# An antibody Fv against 2-methylcitrate dehydratase

The binder covers an arginine-rich helical face and a nearby aromatic and hydrophobic stretch of 2-methylcitrate dehydratase from an Acidimicrobiaceae bacterium. Every structure and outcome here is computed, and none comes from a binding measurement.

Target sequence: MNEAIPVQPREIVDLVYRVARVDGLDHGDADLVARWVACEEMAGRSRLDEAVHAPAGLLGAARTADRRGETDPSTADGYRHATQHGLPIAPAQFSALYHSSKMFLVAETTLDEVER

Starting Fv: VH: DVQLQESGPSLVKPSQTLSLTCSVTGDSITYYAISWIRKFPGNRLEYMGYVDFEGDKNYNPSLKSRISITRDTSKNQYYLDLNSVTTEDTATYYCANFGFDYWGQGTLVTVSA VL: DIVLTQSPATLSVTPGNSVSLSCRASQSIDYFLHWYQQKSHESPRLLIKAASTLMSGIPSRFSGSGSGTDFTLSINSVETEDFGMYFCQQDYSSPFTFGGGTKLEIK

In silico complex, binder last:
């Protein structure tokens, strides 16, 4: 069943931040892109595919939104609804975001995935 | 909202297997990673490992030979098995989500003869 | 494993005063340092993510700073509800590790 997954705005921020850090964006840029992507998702404009594949390409739009004060998910329209119900994310988008985010930025060579 | 609750025996004998269950409510567990963390007497916290929504597992190397973390998505449950326990495994055991912003209440497991 | 050293081990403070808690990593962990509060008989509560991001519902008197190896949790004007244990935790490198904790207690 391809039902959407209810994802909290904070979870989008966390995962996109990690994806951007893995891609090489610095802390400030990764934080900005992550917050902006969460705001866009709440507005019904999904940027998750772009964030997974090329997060640096989102910096221009994120910086423009930041100059307008539009990169704080907690003050954005729809925040209360999103925290109560989650944002509906397609399972394939969530899987791509999760795997690109890495649970660890740098994996230890002694830690193995033991089973799927 | 996500809620986690640990359950299992409070007393286990040395050399036995410690088996605990984490029950998750509020969200599908198919798309989450659940970690196990334990707190020893004296307030030392130790990450034990996780299983993610695809069933992939990662274990702390210090426990790798004794630990198994599994899941049953139809029941929204995650399981911890720790083999060959000793009194040094006495601890409060927690499960937590991948962001570590939701924790169960913890369950004290005492390993004693 | 990355070792996180918290200091001081115990910090006694009169409510209303401000305090800072230190967490030092044995190698750079960039910004991947998180802070938790744990009161007696409770589970850990996440306060700060990624060195400085305050979690929703956490009072604004809490703040975090630092990067690399040196991190600080600050509490401006400590309130009686703030007493308890504070832990730092890293997820830069596997396995996740926690600091030994700082006990914040009333003076």
């Amino acid at each position: 069943m391809n039902e959407a997954i209810p994802v909290q705005p904070r979870e989008i921020v966390d995962l996109v931040y990690r994806v951007a850090r893995v891609d090489g964006l610095d802390h400030g840029d990764a934080d900005l892109v992550a917050r902006w992507v969460a705001c866009e998702e709440m507005a019904g404009r999904s940027r998750l595919d772009e964030a997974v594949h090329a997060p640096a390409g989102l910096l221009g739009a994120a910086r423009t939104a930041d100059r307008r004060g539009e990169t704080d998910p907690s003050t954005a329209d729809g925040y209360r609804h999103a925290t109560q119900h989650g944002l509906p994310i397609a399972p394939a988008q969530f899987s791509a975001l999760y795997h690109s985010s890495k649970m660890f930025l740098v994996a230890e060579t002694t830690l193995d995935e033991v089973e799927r | 909202d996500v809620q986690l609750q640990e359950s299992g025996p409070s007393l286990v004998k040395p050399s036995q297997t410690l088996s605990l269950t984490c029950s998750v409510t509020g969200d599908s567990i198919t798309y989450y990673a659940i970690s196990w963390i334990r707190k020893f007497p004296g307030n030392r916290l130790e990450y034990m490992g996780y299983v993610d929504f695809e069933g992939d597992k990662n274990y702390n190397p210090s426990l790798k030979s004794r630990i198994s973390i599994t899941r049953d998505t139809s029941k929204n449950q995650y399981y911890l098995d720790l083999n060959s326990v000793t009194t040094e495994d006495t601890a409060t055991y927690y499960c937590a989500n991948f962001g570590f912003d939701y924790w169960g209440q913890g369950t004290l497991v005492t390993v004693s003869a | 494993d990355i070792v996180l050293t918290q200091s001081p081990a115990t910090l006694s403070v009169t409510p209303g005063n401000s305090v800072s808690l230190s967490c030092r990593a044995s190698q750079s962990i960039d910004y991947f340092l998180h802070w938790y509060q744990q009161k007696s008989h409770e589970s850990p509560r996440l306060l700060i993510k990624a060195a400085s991001t305050l979690m929703s519902g956490i009072p604004s008197r809490f703040s975090g700073s630092g990067s690399g190896t040196d991190f600080t949790l600050s509490i401006n004007s400590v309130e009686t509800e703030d007493f308890g244990m504070y832990f730092c935790q890293q997820d830069y490198s596997s396995p996740f590790t926690f600091g030994g904790g700082t006990k914040l207690e009333i003076k």

H: and L: mark the binder's heavy and light chains, and target residues have no prefix. Numbering is sequential along each chain and follows no antibody scheme. Each mutant is made from, and compared with, the best design so far.

## The arginine face

The first mutant combines H:D101H and L:F96Y. H:D101 forms a salt bridge with R10, and L:F96 packs against M103 and F104. The mutant ranks far lower. The binder shifts: histidine touches R10 and E11 without the bridge, while tyrosine finds no lasting contact. Both losses may matter.

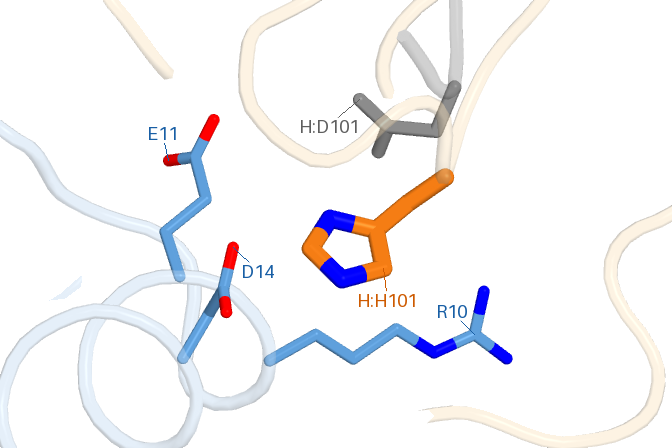
H:D101H beside R10, E11 and D14, with the old side chain gray, the new one orange and target residues blue. Dashes in these pictures mark polar contacts in a single prediction; the text goes by what most predictions agree on, which may be fewer bonds.

H:D101W and L:D91I replace the aspartates paired with R10 and R18, respectively. The calculation strongly disfavors this mutant and yields no reliable structure of the complex. Hydrophobic side chains probably leave both arginine charges uncompensated.

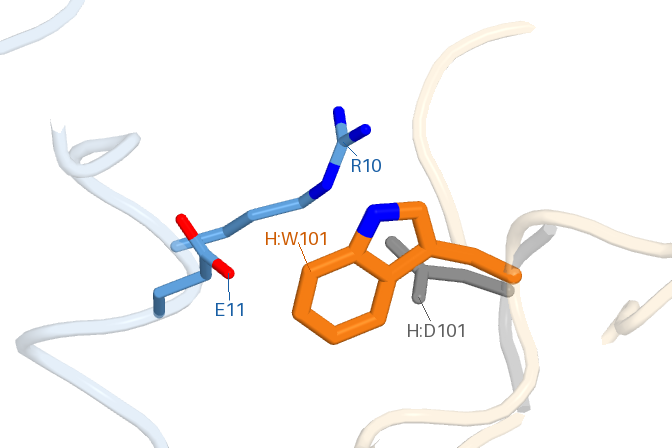
H:D101W with R10 and E11.

Next, L:D91S changes the partner of R18, and H:F98A trims a ring resting on L15 and M103. The pair is predicted to be highly deleterious. The binding mode becomes uncertain, plausibly because a charge pair and hydrophobic packing disappear together.

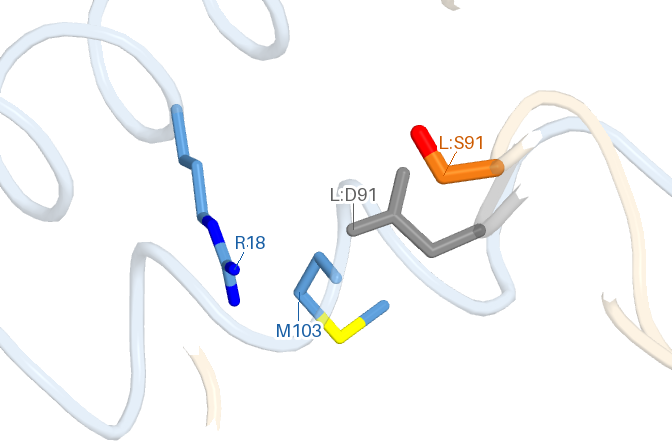
L:D91S with R18 and M103.

H:Y102F alters a residue that grazes R10, while L:D30R reverses the charge bridged to R21. This mutant is far inferior by the score, with no dependable placement. Repulsion from R21 is a likely, though not isolated, cause.

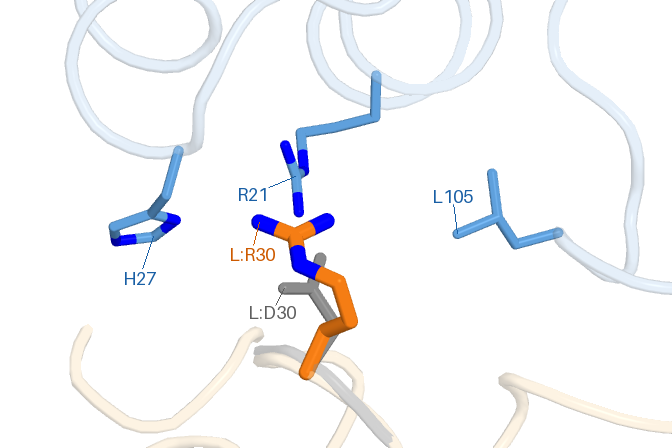
L:D30R overlaid on the earlier pose, near R21, H27 and L105.

## CDR-H2 and CDR-L3

H:Y32H, H:D52I, H:F53T and L:S94E come together. Beforehand, H:Y32 brushes E11, H:D52 lies against Y98, H:F53 against S95 and Y98, and L:S94 against F104. The mutant ranks lower. In a shifted pose, the new glutamate pairs with K102 and isoleucine meets F94 and Y98, but histidine and threonine hold no steady contact. H:E54 also loses its hydrogen bonds to S95 and H99, which may offset the gains.

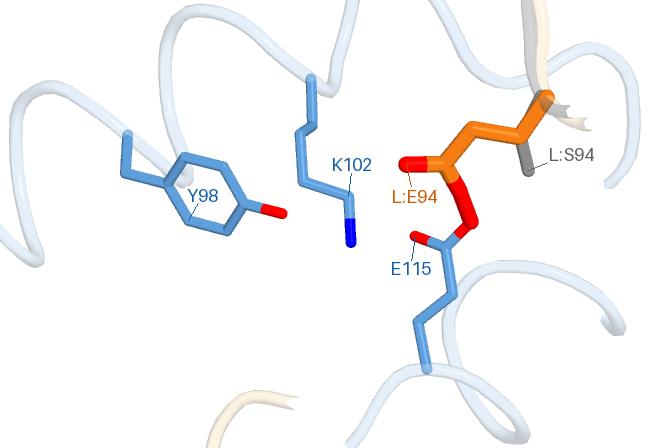
L:S94E near Y98, K102 and E115, with the old binder overlaid on the new pose.

H:E54V removes the carboxylate bonded to S95 and H99, and L:S93F enlarges a residue skimming F104 and V106. Together they are predicted to destabilize the complex. Phenylalanine packs against V106, but valine disengages, and the shifted binder loses the backbone hydrogen bond from L:Y92 to L105. The added packing apparently cannot replace those polar contacts.

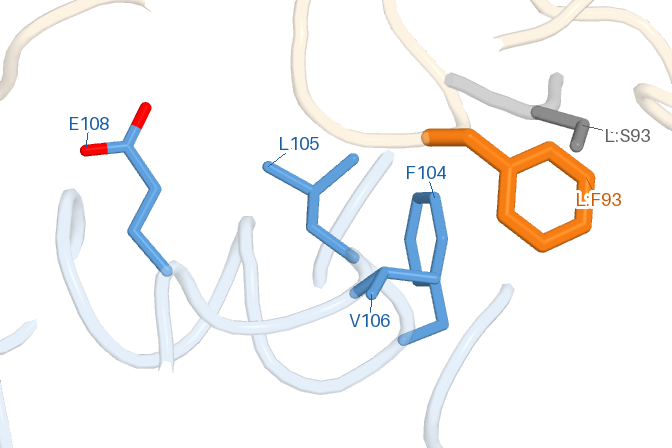
L:S93F among F104, L105, V106 and E108.

L:D91S returns at the R18 bridge, now with L:S94P at the F104 contact. The mutant ranks much lower and cannot be placed with confidence. Every replacement of L:D91 has gone this way, suggesting that its charge matters, though it is never edited alone.

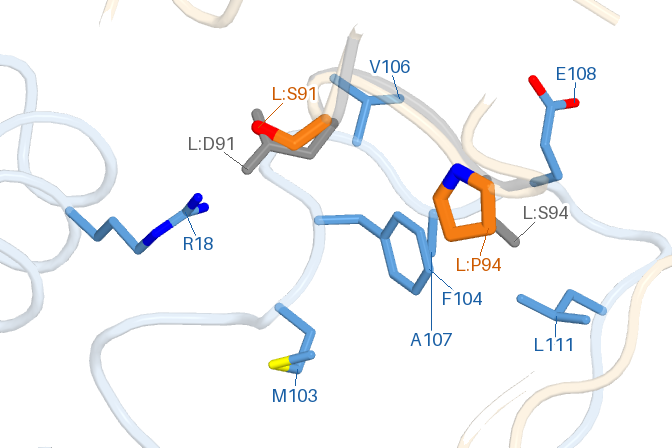
L:D91S and L:S94P overlaid on the earlier pose, near R18, M103 and F104.

## CDR-L1 and CDR-H1

L:F32I replaces a ring lying against Y17, R21 and L105, and L:S94D adds charge beside F104. The calculation disfavors the pair. Isoleucine contacts Y17 and F104, while aspartate only skims L105 through E108. L:Y92 loses its backbone bond to L105, and L:S93 gains a bond to the V106 backbone, perhaps an unequal trade.

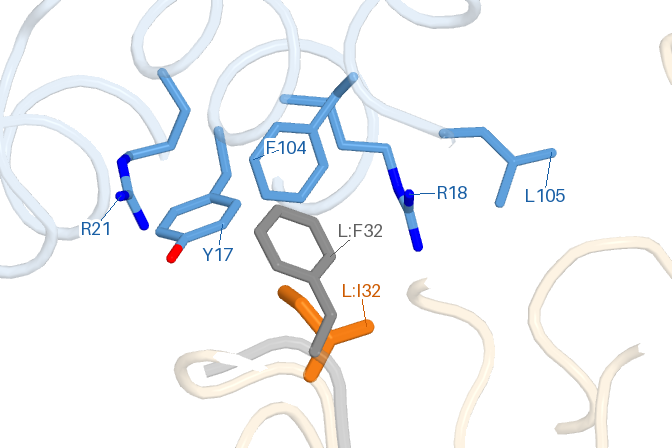
L:F32I among Y17, R18, R21, F104 and L105.

The next mutant carries H:Y32K, L:Y31I, L:F32L and L:Y92F. H:Y32 grazes E11, L:Y31 touches H27, L:F32 covers Y17, R21 and L105, and L:Y92 packs and backbone-bonds with L105 and V106. The set is predicted to be severely deleterious. Without a trustworthy structure, no contact explains why.

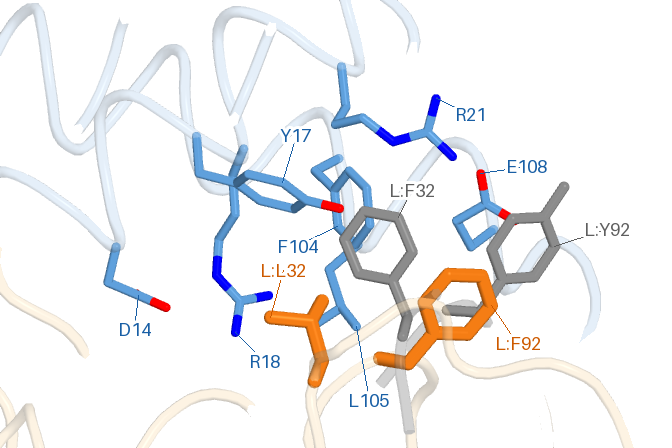
L:F32L and L:Y92F near Y17, R18, R21, F104 and L105.

H:Y31H changes a residue with no stable contact, alongside L:Y31T at H27, L:S94D at F104 and L:F96Y at M103 and F104. The combination is predicted to be roughly neutral and is not kept. As the binder shifts, threonine hydrogen-bonds to Y17 and histidine brushes P6, while both CDR-L3 replacements lose contact. Gains and losses may cancel.

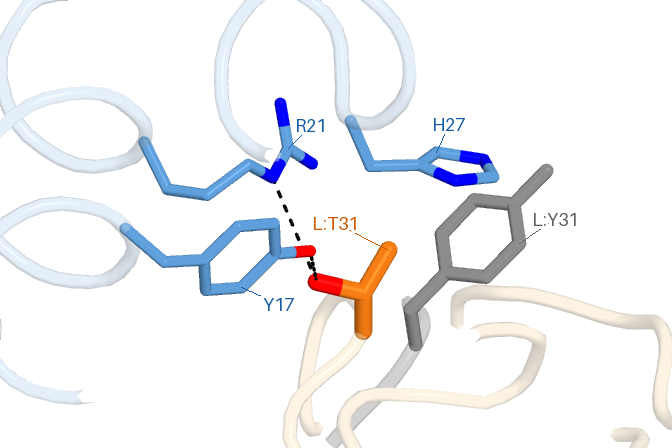
L:Y31T with Y17, R21 and H27.

H:E54Q neutralizes the partner of S95 and H99, while L:F32I again replaces the ring over Y17, R21 and L105. The result is far inferior by the score, and its pose is unresolved. Lost charge could contribute, but both mutants containing L:F32I rank lower, so the effects remain entangled.

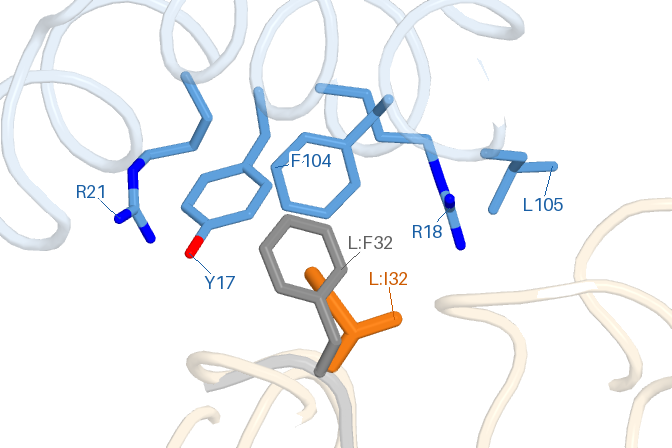
L:F32I beside Y17, R18, R21, F104 and L105.

H:Y32K, at the light E11 contact, now joins H:I34W, L:Y92M and L:S94T. H:I34 has no steady target contact, L:Y92 holds L105 and V106, and L:S94 touches F104. This mutant ranks higher, and all four edits carry forward. In a shifted pose, lysine forms a salt bridge with E11, hydrogen-bonds to the P6 backbone and packs against F94. Tryptophan stays off the target, and methionine and threonine touch only lightly around L105. Lysine's charged tip and long stem suit this mixed site, but its earlier appearance in a much lower-ranked mutant suggests that context matters.

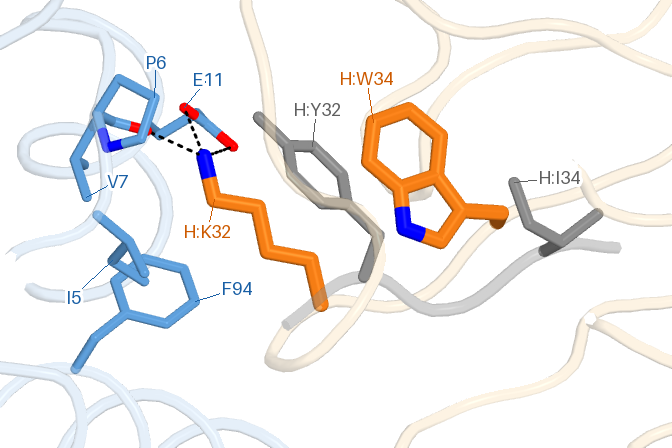
H:Y32K and H:I34W near I5, P6, V7, E11 and F94.

## The flanks of the interface

H:K57T edits a residue without lasting target contact, and L:T94S restores serine where threonine grazes L105 and A107. The pair is disfavored by the calculation and dropped. H:T57 remains unengaged and serine just reaches V106. Elsewhere, L:M55 leaves R10 and H:E54 leaves Y98, while H:F53 gains H99. These changes offer no clear explanation.

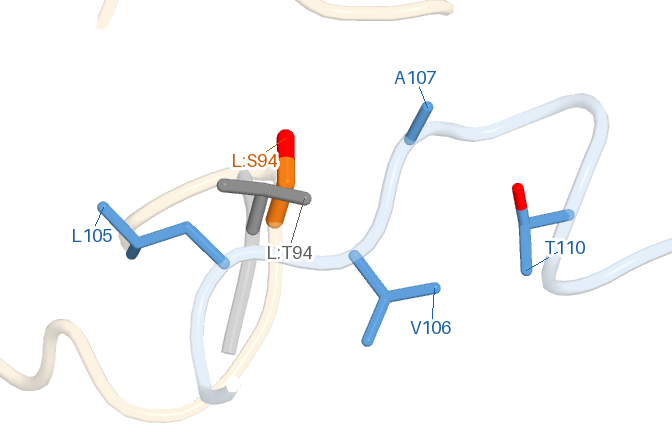
L:T94S near L105, V106, A107 and T110.

L:Y31G removes the ring against H27, and L:F32L shrinks the one now contacting Y17, R18 and F104. The edits are predicted to stabilize the complex, and both are kept. Glycine barely reaches H27, while leucine retains Y17 and F104. The binder shifts, bringing L:D30 against H27 and L:S56 against T83, and L:D91 adds a backbone hydrogen bond to R18. A slimmer loop may seat better here, although smaller residues at these positions did not help in earlier combinations.

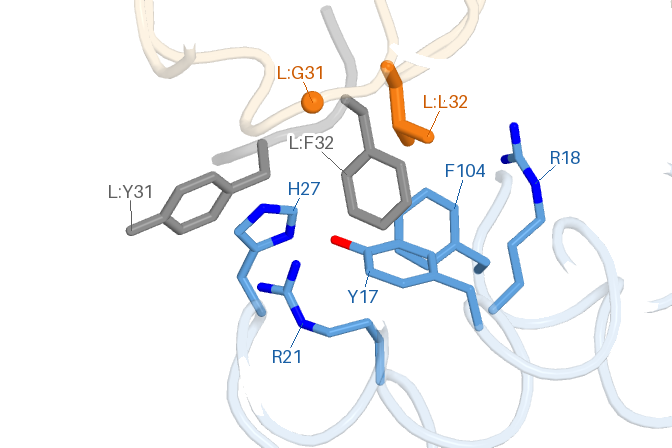
L:F32L and L:Y31G with Y17, R18, R21, H27 and F104.

H:F53P replaces the ring on S95 and Y98, and L:L32M changes the leucine on Y17 and F104. The pair is predicted to be beneficial and is retained. Proline keeps the Y98 contact, methionine adds R18 to those of leucine, and L:S56 reaches Y79. A flexible, unbranched chain may fit this site well, though proline could share the credit.

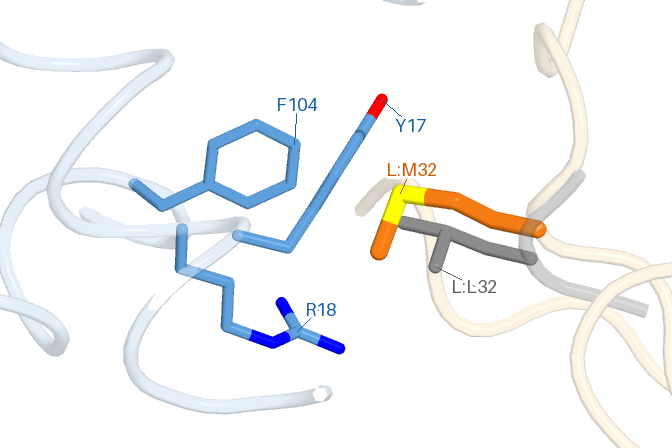
L:L32M with Y17, R18 and F104.

## What the target wants

This last mutant is the best overall, ranking far above the start with a confidently predicted interface. It carries H:Y32K, H:I34W, H:F53P, L:Y31G, L:F32M, L:Y92M and L:S94T.

Final Fv: VH: DVQLQESGPSLVKPSQTLSLTCSVTGDSITYKAWSWIRKFPGNRLEYMGYVDPEGDKNYNPSLKSRISITRDTSKNQYYLDLNSVTTEDTATYYCANFGFDYWGQGTLVTVSA VL: DIVLTQSPATLSVTPGNSVSLSCRASQSIDGMLHWYQQKSHESPRLLIKAASTLMSGIPSRFSGSGSGTDFTLSINSVETEDFGMYFCQQDMSTPFTFGGGTKLEIK

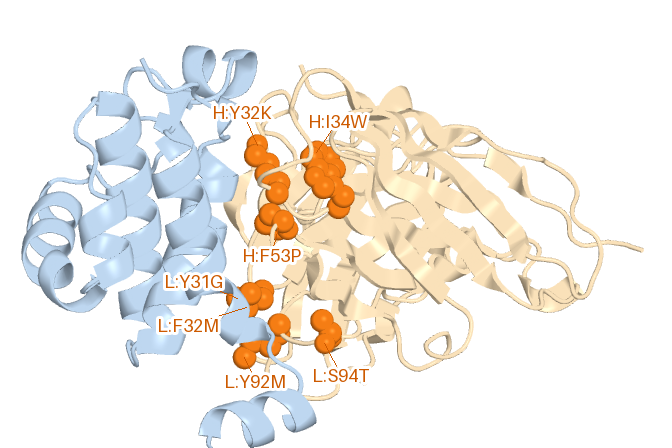
The final complex, with the target pale blue, the binder pale orange and side chains that differ from the start as orange spheres.

The predictions favor carboxylates facing the target's positive charges: H:D101 at R10, L:D91 at R18 and L:D30 at R21. H:D52, H:E54 and H:D56 converge on K102, with H:D52 also hydrogen-bonding to Y98 and H:E54 to H99. Acidic E11 takes the opposite charge, from H:K32.

Between these charge pairs, the favored design uses moderately sized side chains: L:M32 against Y17, R18 and F104, L:M92 against F104, and H:P53 against Y98. Neighboring L:G31 adds no bulk, and L:T94 and L:F96 cover L105.

Above all, the predictions argue against neutralizing or reversing the acids facing the arginines, and against replacing H:E54. Since every mutant combines edits, these preferences are inferences about residues acting together.